# Editing a minibinder against a bacterial helix-turn-helix regulator

The target is a bacterial helix-turn-helix transcriptional regulator, or possibly one domain of it: MLEQPIALRQLEGLLMTQLLLAQPSNYSDALTGGQPRVAPTAVERAVDLIEARAAEPLTVEEIAEAVGVGARALQEGFRRQLETTPTSYLREVRLDRVRAELTVQDPGATTVTDVAYRWGFVHLGRFALAYRRRFGESPSETLRR

The starting design is a helical minibinder of 81 residues: SAIIKLLIKEIKEKIKELKKIEDEDEFDREFQEIFQLFFLLFSVIIASGGNKKYLKIKQELEAEAFETYSIFEEKQKKKNN

A model of the two together, with the target as the first chain:
Amino acid sequence: MLEQPIALRQLEGLLMTQLLLAQPSNYSDALTGGQPRVAPTAVERAVDLIEARAAEPLTVEEIAEAVGVGARALQEGFRRQLETTPTSYLREVRLDRVRAELTVQDPGATTVTDVAYRWGFVHLGRFALAYRRRFGESPSETLRR
Amino acid sequence: SAIIKLLIKEIKEKIKELKKIEDEDEFDREFQEIFQLFFLLFSVIIASGGNKKYLKIKQELEAEAFETYSIFEEKQKKKNN
């Protein structure tokens, strides 16, 4: 049902369809297969929160409260949709941010432990092992390159 | 500064002793103490003008501490079969 161009822009997505938008005019059963959600799910909102606030002290309870679910429901949602936990997801985001910062390298400004601490790592041995597992090199090796 | 040199010496000695520890709980406690000294060392270096020579030494000591931790973890995996 929609050989109309444009786009709609984008959409709107898809337009299109709007659908159908009105119609005084239209009908259609067409549409259907799995409509996209208008608002993000709790898991999607939690992912956005973690990525926006990864440097802050965040607990699972705080994340769950911020997205309007219980902590157990959040854990289950992460397990089903992302095959991980909120805590593990936060750790992986933080590892990526540490690597990005160490890669820019400023030999006179900081050191590995201070960057890791700023991103919320408080057990730095476990941080270093997780970093090597994710990136294949130690954080000190990244800083030196 | 004499304080920076004392902290560097203390960290070096604690890393040397850390390599001799076989008990996992004791190793973890001593490792965390070394990291508290790293935070203190950073603060003192910055308060003293941020001398890059001392920041470089701290970076080298951090690399050694992380390597020591990695070696210990490999030994623990072998013990656990």
């Amino acid at each position: 049902m929609l050989e109309q161009p444009i786009a709609l822009r984008q959409l709107e997505g898809l337009l299109m369809t709007q659908l159908l938008l009105a119609q005084p005019s239209n009908y259609s059963d067409a549409l259907t297969g799995g409509q996209p959600r208008v608002a993000p799910t709790a898991v999607e909102r939690a992912v956005d929160l973690i990525e926006a606030r990864a440097a802050e002290p965040l607990t699972v309870e705080e994340i769950a409260e911020a997205v309007g679910v219980g902590a157990r429901a959040l854990q289950e949602g992460f397990r089903r949709q992302l095959e991980t936990t909120p805590t593990s997801y936060l750790r992986e985001v933080r590892l990526d941010r540490v690597r990005a910062e160490l890669t820019v390298q400023d030999p006179g400004a900081t050191t590995v432990t201070d960057v890791a601490y700023r991103w919320g790592f408080v057990h730095l041995g476990r941080f270093a092992l997780a970093y090597r597992r994710r990136f294949g090199e130690s954080p000190s090796e990244t800083l030196r390159r | 500064s004499a304080i920076i040199k004392l902290l560097i010496k203390e960290i070096k000695e604690k890393i040397k002793e850390l390599k001799k520890i076989e008990d996992e709980d004791e190793f973890d406690r001593e490792f965390q103490e070394i990291f508290q000294l790293f935070f203190l060392l950073f603060s003192v270096i910055i308060a003293s003008g941020g001398n890059k020579k001392y920041l470089k030494i701290k970076q080298e000591l951090e690399a050694e501490a992380f390597e020591t931790y990695s070696i210990f973890e490999e030994k623990q995996k072998k013990k656990n079969n």

The site includes a target loop, P107 to T111, leading into a helix that carries V112, T113, D114 and Y117. Another loop, with V122 and H123, leads into a helix bearing L124, G125, A128, L129 and R132. Further along the target lie S138, P139 and L143.

The binder faces this surface with helix 2 (F31, Q32, F35, F38, F39 and F42) and helix 3 (K58, Q59, E62, F66 and Y69). Every edit is to the binder, and each mutant is made from and compared with the incumbent, the best design so far. All structures and outcomes here are computed, and none has been checked by experiment.

## F42W

What happens when phenylalanine 42 becomes tryptophan? Predicted affinity is lower. F42 sits on helix 2 and rests against the target's D114. The larger indole ring may fit poorly there, though the mutant has no reliable bound structure to confirm this. The starting design remains the incumbent.

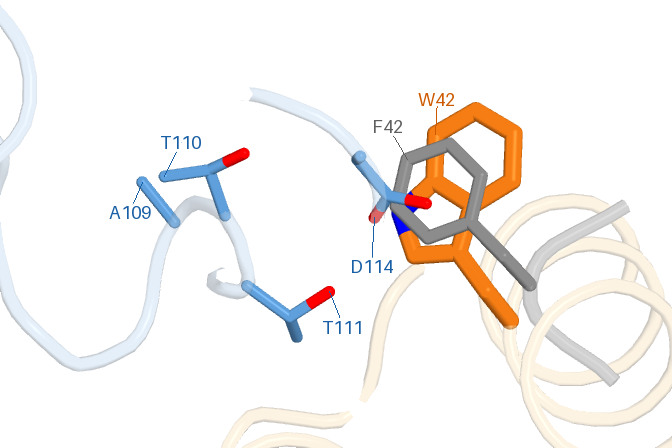
F42W beside target residues T111 and D114, with the old side chain in gray, the new one in orange and the target's residues in blue. Each close-up shows one of several predicted models, with close polar atoms joined by dashes; the text goes by what most predictions agree on, which may be fewer bonds.

## Q59Y

How does tyrosine fare at position 59 on helix 3? The edit is computed to be strongly unfavorable. Q59 hydrogen-bonds to the backbone of the target's T110 and lies against T111 and L143. A rigid ring probably cannot reproduce the amide's bonding geometry, and the mutant cannot be placed with confidence.

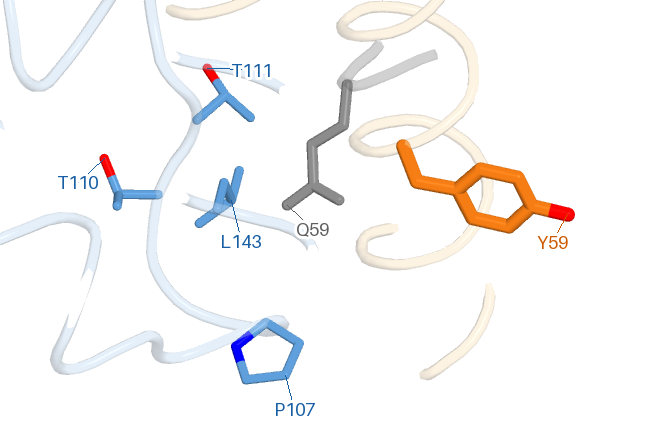
Q59Y, laid onto the incumbent's pose, near target residues T110, T111 and L143.

## Q32R and F35V

What follows from arginine at 32 and valine at 35? Predicted affinity is far lower. On helix 2, Q32 bonds to the backbone of the target's V122, while F35 covers the target's T113 and L124. Valine may be too short to reach that surface, but with paired edits and an uncertain complex, neither can be singled out.

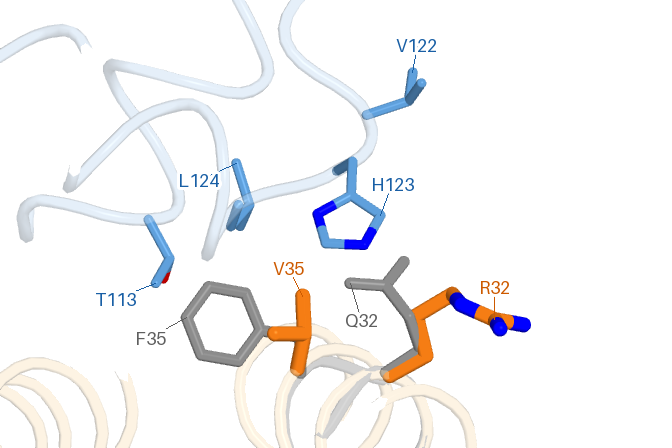
Q32R and F35V, superimposed on the incumbent's pose, with target residues T113, V122 and L124.

## K14R and Q32M

What about methionine at 32, together with arginine at 14? This pair is computed to be very unfavorable. K14, on helix 1, has no steady contact with the target, and methionine cannot make Q32's hydrogen bond. No dependable binding mode emerges, so whether that loss matters is unclear.

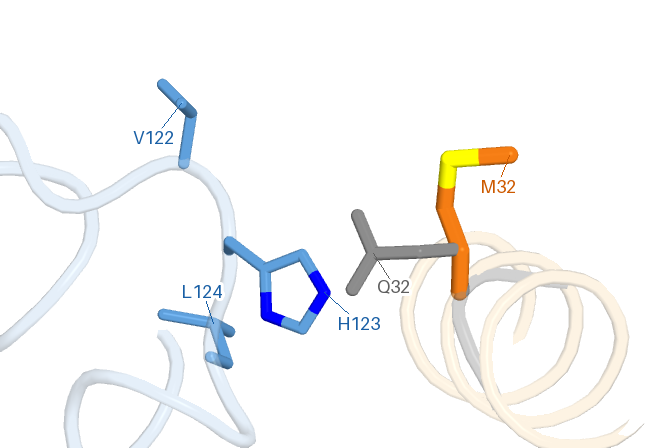
Q32M, overlaid on the incumbent's pose, beside target residues V122, H123 and L124.

## Q32L and F35Q

Does it help or hurt to put leucine at 32 and glutamine at 35? Predicted affinity is much lower. The edits exchange the polar and nonpolar character of neighboring turns of helix 2, removing the amide by the target's V122 and the ring over its T113 and L124. Where the new side chains settle is unresolved, as is the cause of the drop.

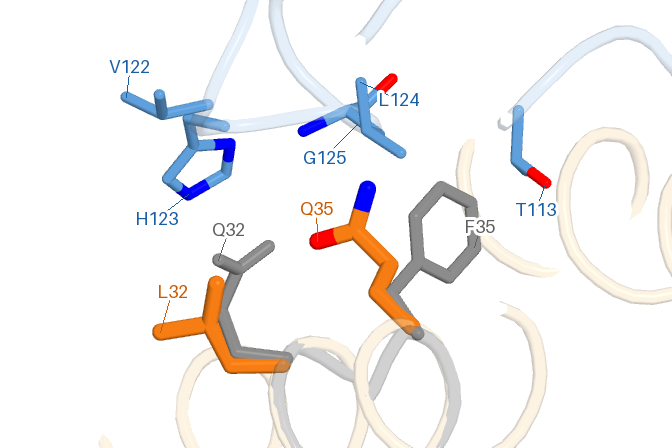
Q32L and F35Q, laid onto the incumbent's pose, with target residues T113 and V122 to G125.

## F66S

How does the interface respond to serine at 66? The change is computed to be highly unfavorable. From helix 3, F66 fills a nonpolar patch formed by the target's V112, A128 and P139. A small hydroxyl side chain would presumably leave that patch uncovered, and the mutant finds no convincing position on the target.

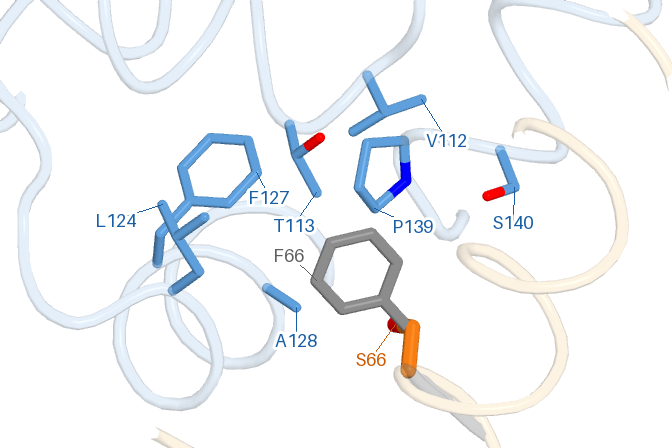
F66S, superimposed on the incumbent's pose, among target residues V112, L124, A128 and P139.

## Q59M and E73T

What do methionine at 59 and threonine at 73 bring? Predicted affinity falls steeply, and the docking becomes uncertain. The binder's E73 only grazes the target's L129, so suspicion falls on position 59, although the edits are not separated. Methionine has about the length of glutamine but lacks the amide that bonds to the target's T110.

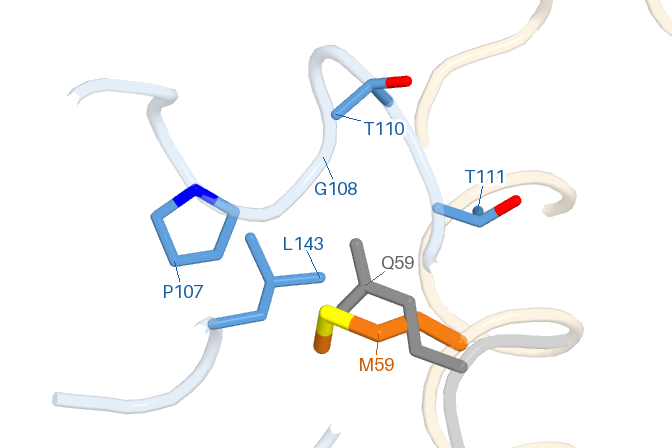
Q59M with target residues P107, T110, T111 and L143.

## Q32F

What does phenylalanine do at 32, with nothing else changed? It is computed to be strongly unfavorable. The bond to the target's V122 backbone is no longer possible, and a bulky ring may also crowd that loop. Without a trustworthy complex, these effects cannot be told apart.

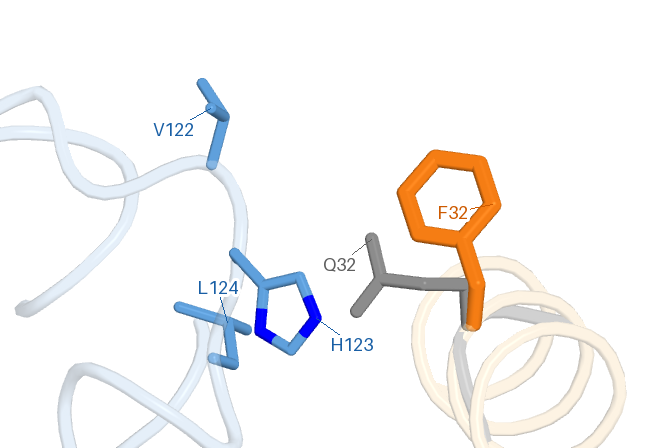
Q32F, overlaid on the incumbent's pose, next to target residues V122, H123 and L124.

## F35M and F42Y

How do methionine at 35 and tyrosine at 42 compare with the original phenylalanines? Predicted affinity is higher, and this mutant becomes the incumbent. M35 keeps contact with the target's L124 but leaves T113, while Y42 lies against the target's D114 as F42 does.

Elsewhere, the binder's F39 draws away from the target's T113 and L124, and Q32 loses its bond to the target's V122, which suggests that bond is dispensable. These contacts do not explain the gain, and neither edit can claim it alone.

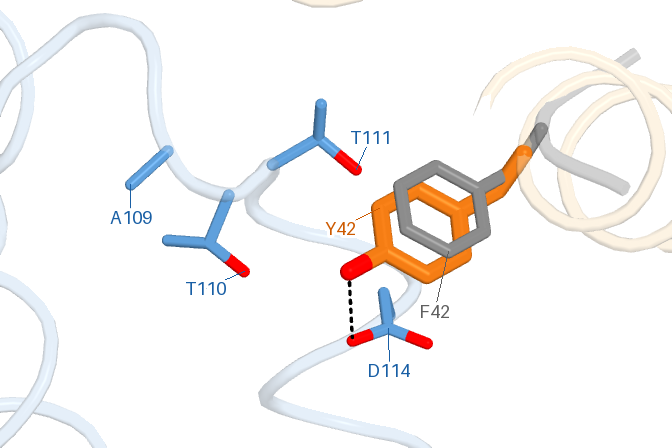
F42Y beside target residues A109, T110, T111 and D114.

## F39V, K58R, F66L and Y69F

What comes of combining valine at 39, arginine at 58, leucine at 66 and phenylalanine at 69? The set is computed to be very unfavorable. V39 still meets the target's Y117, and F69 spreads onto its H123 and R126. However, R58 lacks the lysine's hydrogen bonds to the target's T111 and T113, and L66 no longer reaches its V112 and T113.

The binder's F38, Y42 and K52 also lose their packing. A looser hold on the target from G108 to D114 is a plausible cause, though no single edit can be blamed.

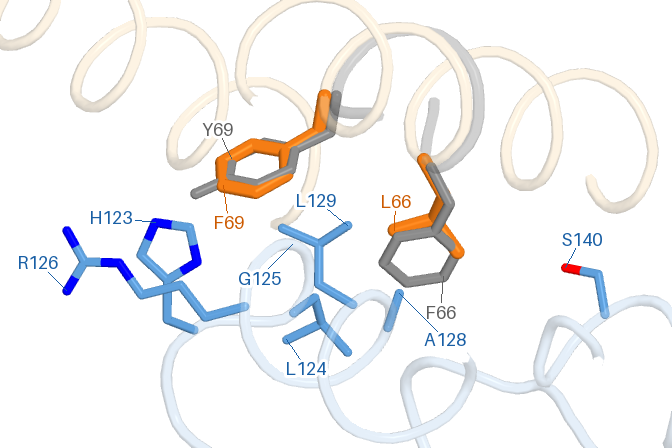
F66L and Y69F with target residues H123 to R126, A128 and L129.

## E62F

What is the effect of trading glutamate 62 for phenylalanine? Predicted affinity is far lower. E62 hydrogen-bonds to the target's T111 and T113 and to the backbone of V112 and T113. A carboxylate suits the start of a helix, where backbone NH groups lack partners. Phenylalanine cannot satisfy them, which probably explains why the mutant has no well-defined bound position.

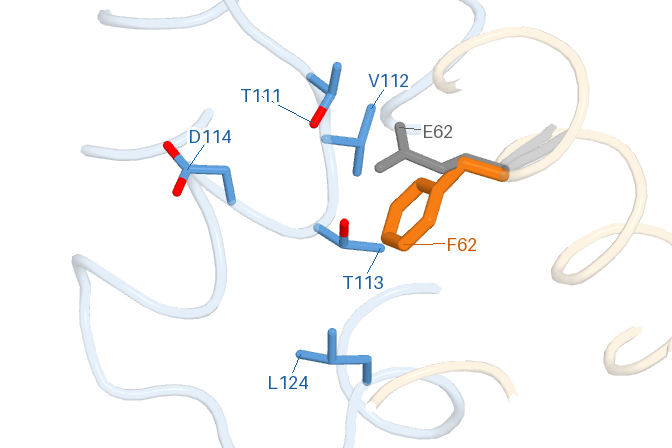
E62F, laid onto the incumbent's pose, by target residues T111, V112 and T113.

## Q59E

How does glutamate, close in shape to glutamine, behave at 59? It is computed to be highly unfavorable, with no reliable complex. In the incumbent, Q59 bonds to the backbone of the target's P107 and T110. Its amide can donate hydrogen bonds to backbone carbonyls, whereas a carboxylate only accepts, so the missing donor is the likely problem.

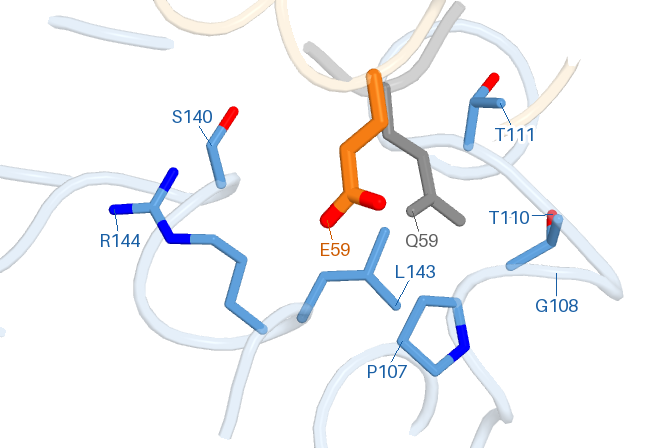
Q59E among target residues P107, T110, T111 and L143.

## F31A, K52G, Q59K and E62Q

What results from alanine at 31, glycine at 52, lysine at 59 and glutamine at 62? Predicted affinity is much lower. F31A removes the ring against the target's G125, and K52G the side chain against its G108. The other edits alter the groups that bond to the target's backbone between P107 and T113. Any of these could contribute, and the mutant's placement is too uncertain to decide.

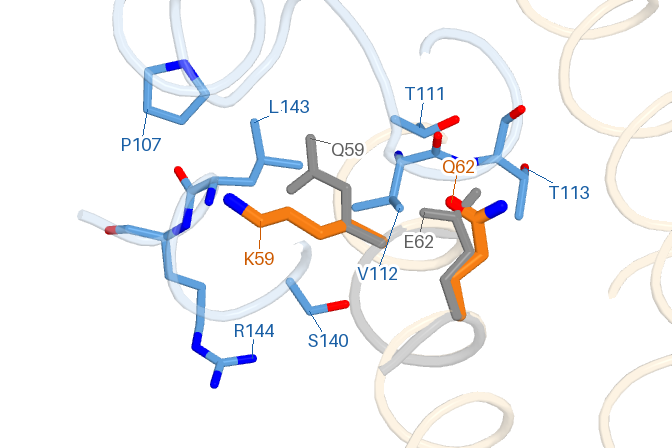
E62Q and Q59K, superimposed on the incumbent's pose, with target residues P107, T111, V112, T113 and L143.

## S70F

What happens when serine 70 on helix 3 becomes phenylalanine? The edit is computed to be strongly favorable and is carried forward. Serine only brushes the target's L129, whereas F70 lies against A128, L129, R132 and S138. The ring probably buries surface that serine leaves open, extending the nonpolar face one helical turn beyond the binder's F66.

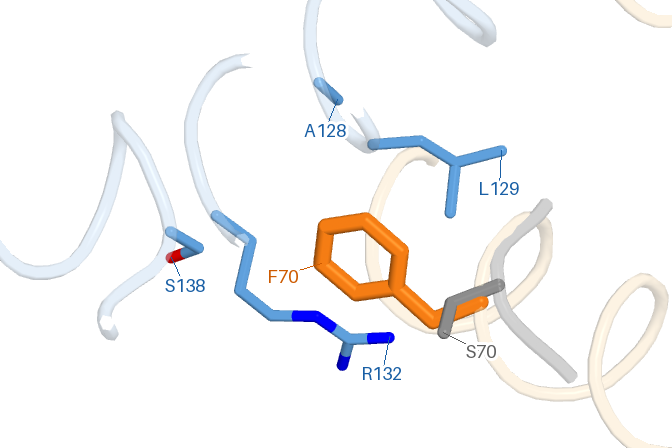
S70F with target residues A128, L129, R132 and S138.

## M35E and E74W

Where do glutamate at 35 and tryptophan at 74 take the design? Predicted affinity drops sharply, and no clear binding mode remains. M35 rests on the target's L124, while E74 scarcely reaches its R132. Burying a charge against leucine could be costly, but the tryptophan may contribute too.

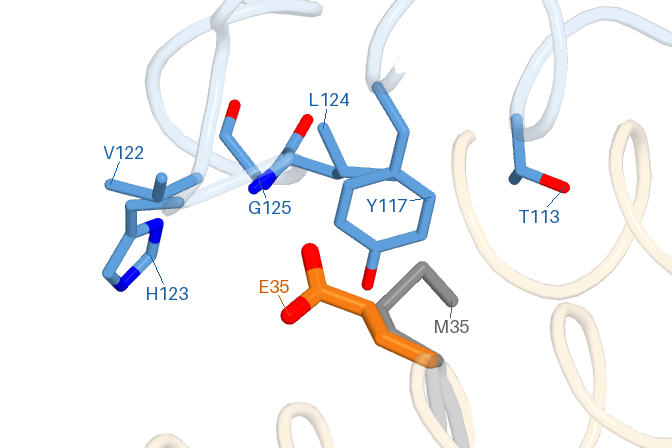
M35E, overlaid on the incumbent's pose, near target residues Y117, V122 and L124.

## F38N, Y42K, K52Q and E62M

How does the binder fare with asparagine at 38, lysine at 42, glutamine at 52 and methionine at 62? The combination is computed to be very unfavorable. In the incumbent, F38 leans on the target's T113, Y42 hydrogen-bonds to its D114, and K52 forms a salt bridge with its D106. All are replaced, along with the binder's helix-capping E62. Losing that carboxylate would fit the E62F result, but the mutant's contacts cannot be determined.

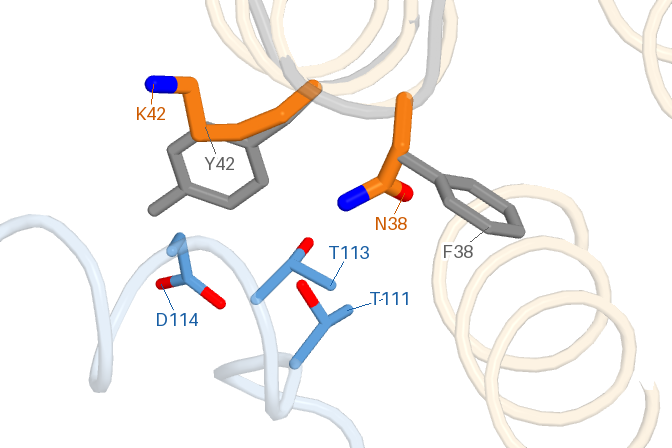
Y42K and F38N, laid onto the incumbent's pose, with target residues T111, T113 and D114.

## Q32L, M35Q, L55I and K58Q

What do leucine at 32 and glutamine at 35 do now, alongside isoleucine at 55 and glutamine at 58? Predicted affinity is higher, and all four edits pass into the incumbent. Q35 hydrogen-bonds to the backbone of the target's V122 and L124, and L32 settles against its H123. Nearby, the binder's D28 gains a bond to H123, and its F31 now touches H123 and L124.

On helix 3, I55 meets the target's G108, T110 and T111 in place of A109. Q58 stays against the target's T111 without the lysine's hydrogen bonds. Also gone are the binder-to-target bonds from Y42 to D114 and E62 to T111, and the salt bridge from K52 to D106.

A closer fit around the target's H123 may outweigh these losses. Yet the same L32 and Q35 are strongly unfavorable in the starting design, so their computed effect appears to depend on the rest of the binder.

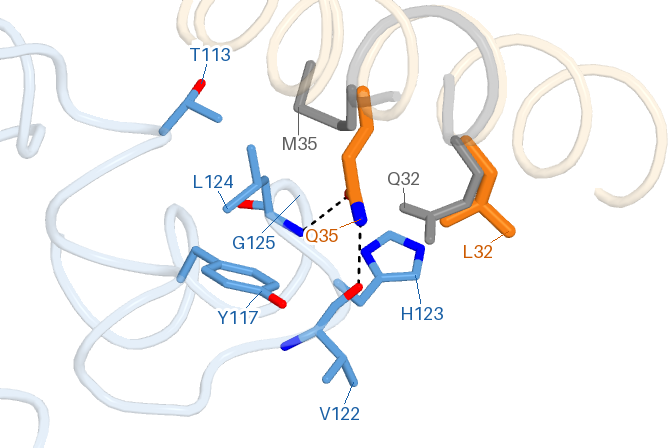
M35Q and Q32L beside target residues V122, H123 and L124.

## D28I and F39L

What changes with isoleucine at 28 and leucine at 39? Predicted affinity is about the same, so the incumbent stays. L39 keeps the phenylalanine's contacts with the target's T113 and Y117. I28 makes no lasting contact, and the binder's F31, L32 and Y69 all release the target's H123. This suggests that contact with that histidine adds little by itself, unless the edits offset each other.

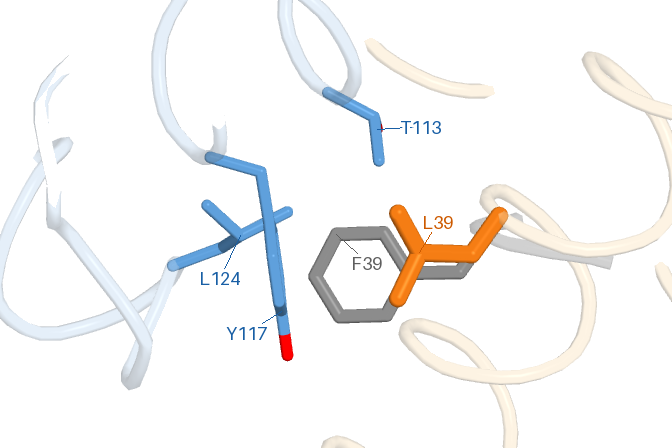
F39L with target residues T113, Y117 and L124.

## The resulting design

The best design overall carries Q32L, F35Q, F42Y, L55I, K58Q and S70F. Its modelled interface is confident, and its predicted affinity is far higher than the starting design's.

Its sequence is: SAIIKLLIKEIKEKIKELKKIEDEDEFDREFLEIQQLFFLLYSVIIASGGNKKYIKIQQELEAEAFETYFIFEEKQKKKNN

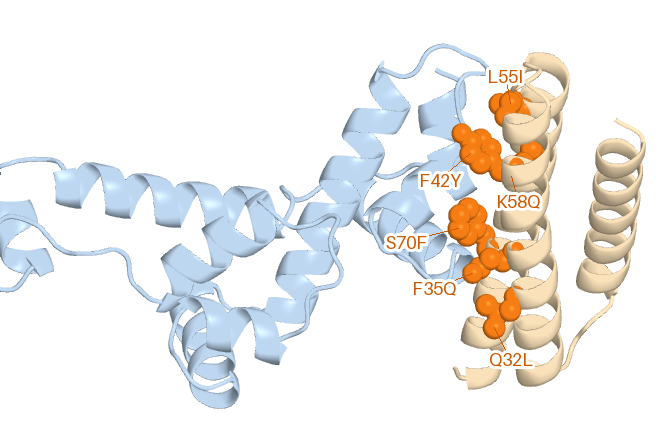
The whole final complex, with the target in pale blue, the binder in pale orange and side chains that differ from the start as orange spheres.

## What this target wants from a binder

The predictions favor polar side chains matched to the target's backbone. Glutamate at binder position 62 caps the target helix at V112 and T113, and glutamine at 59 bonds to the target loop at T110. Every mutant that replaces either has far lower predicted affinity.

They also favor aromatic rings at binder positions 66 and 70, covering the target's V112, A128, L129 and P139. S70F is the only gain traceable to a single edit. On helix 2, F31, F38 and Y42 supply further packing, and leucine seems able to stand in for F39. Position 35 can hold methionine against the target's L124 or, in a suitable background that includes L32, glutamine bonded to the target's backbone.

The predictions argue against a small polar residue at 66, an acid or aromatic ring at 59, phenylalanine at 32 or 62, and tryptophan at 42. Valine and glutamate at 35 also look best avoided, although each is seen only alongside another edit.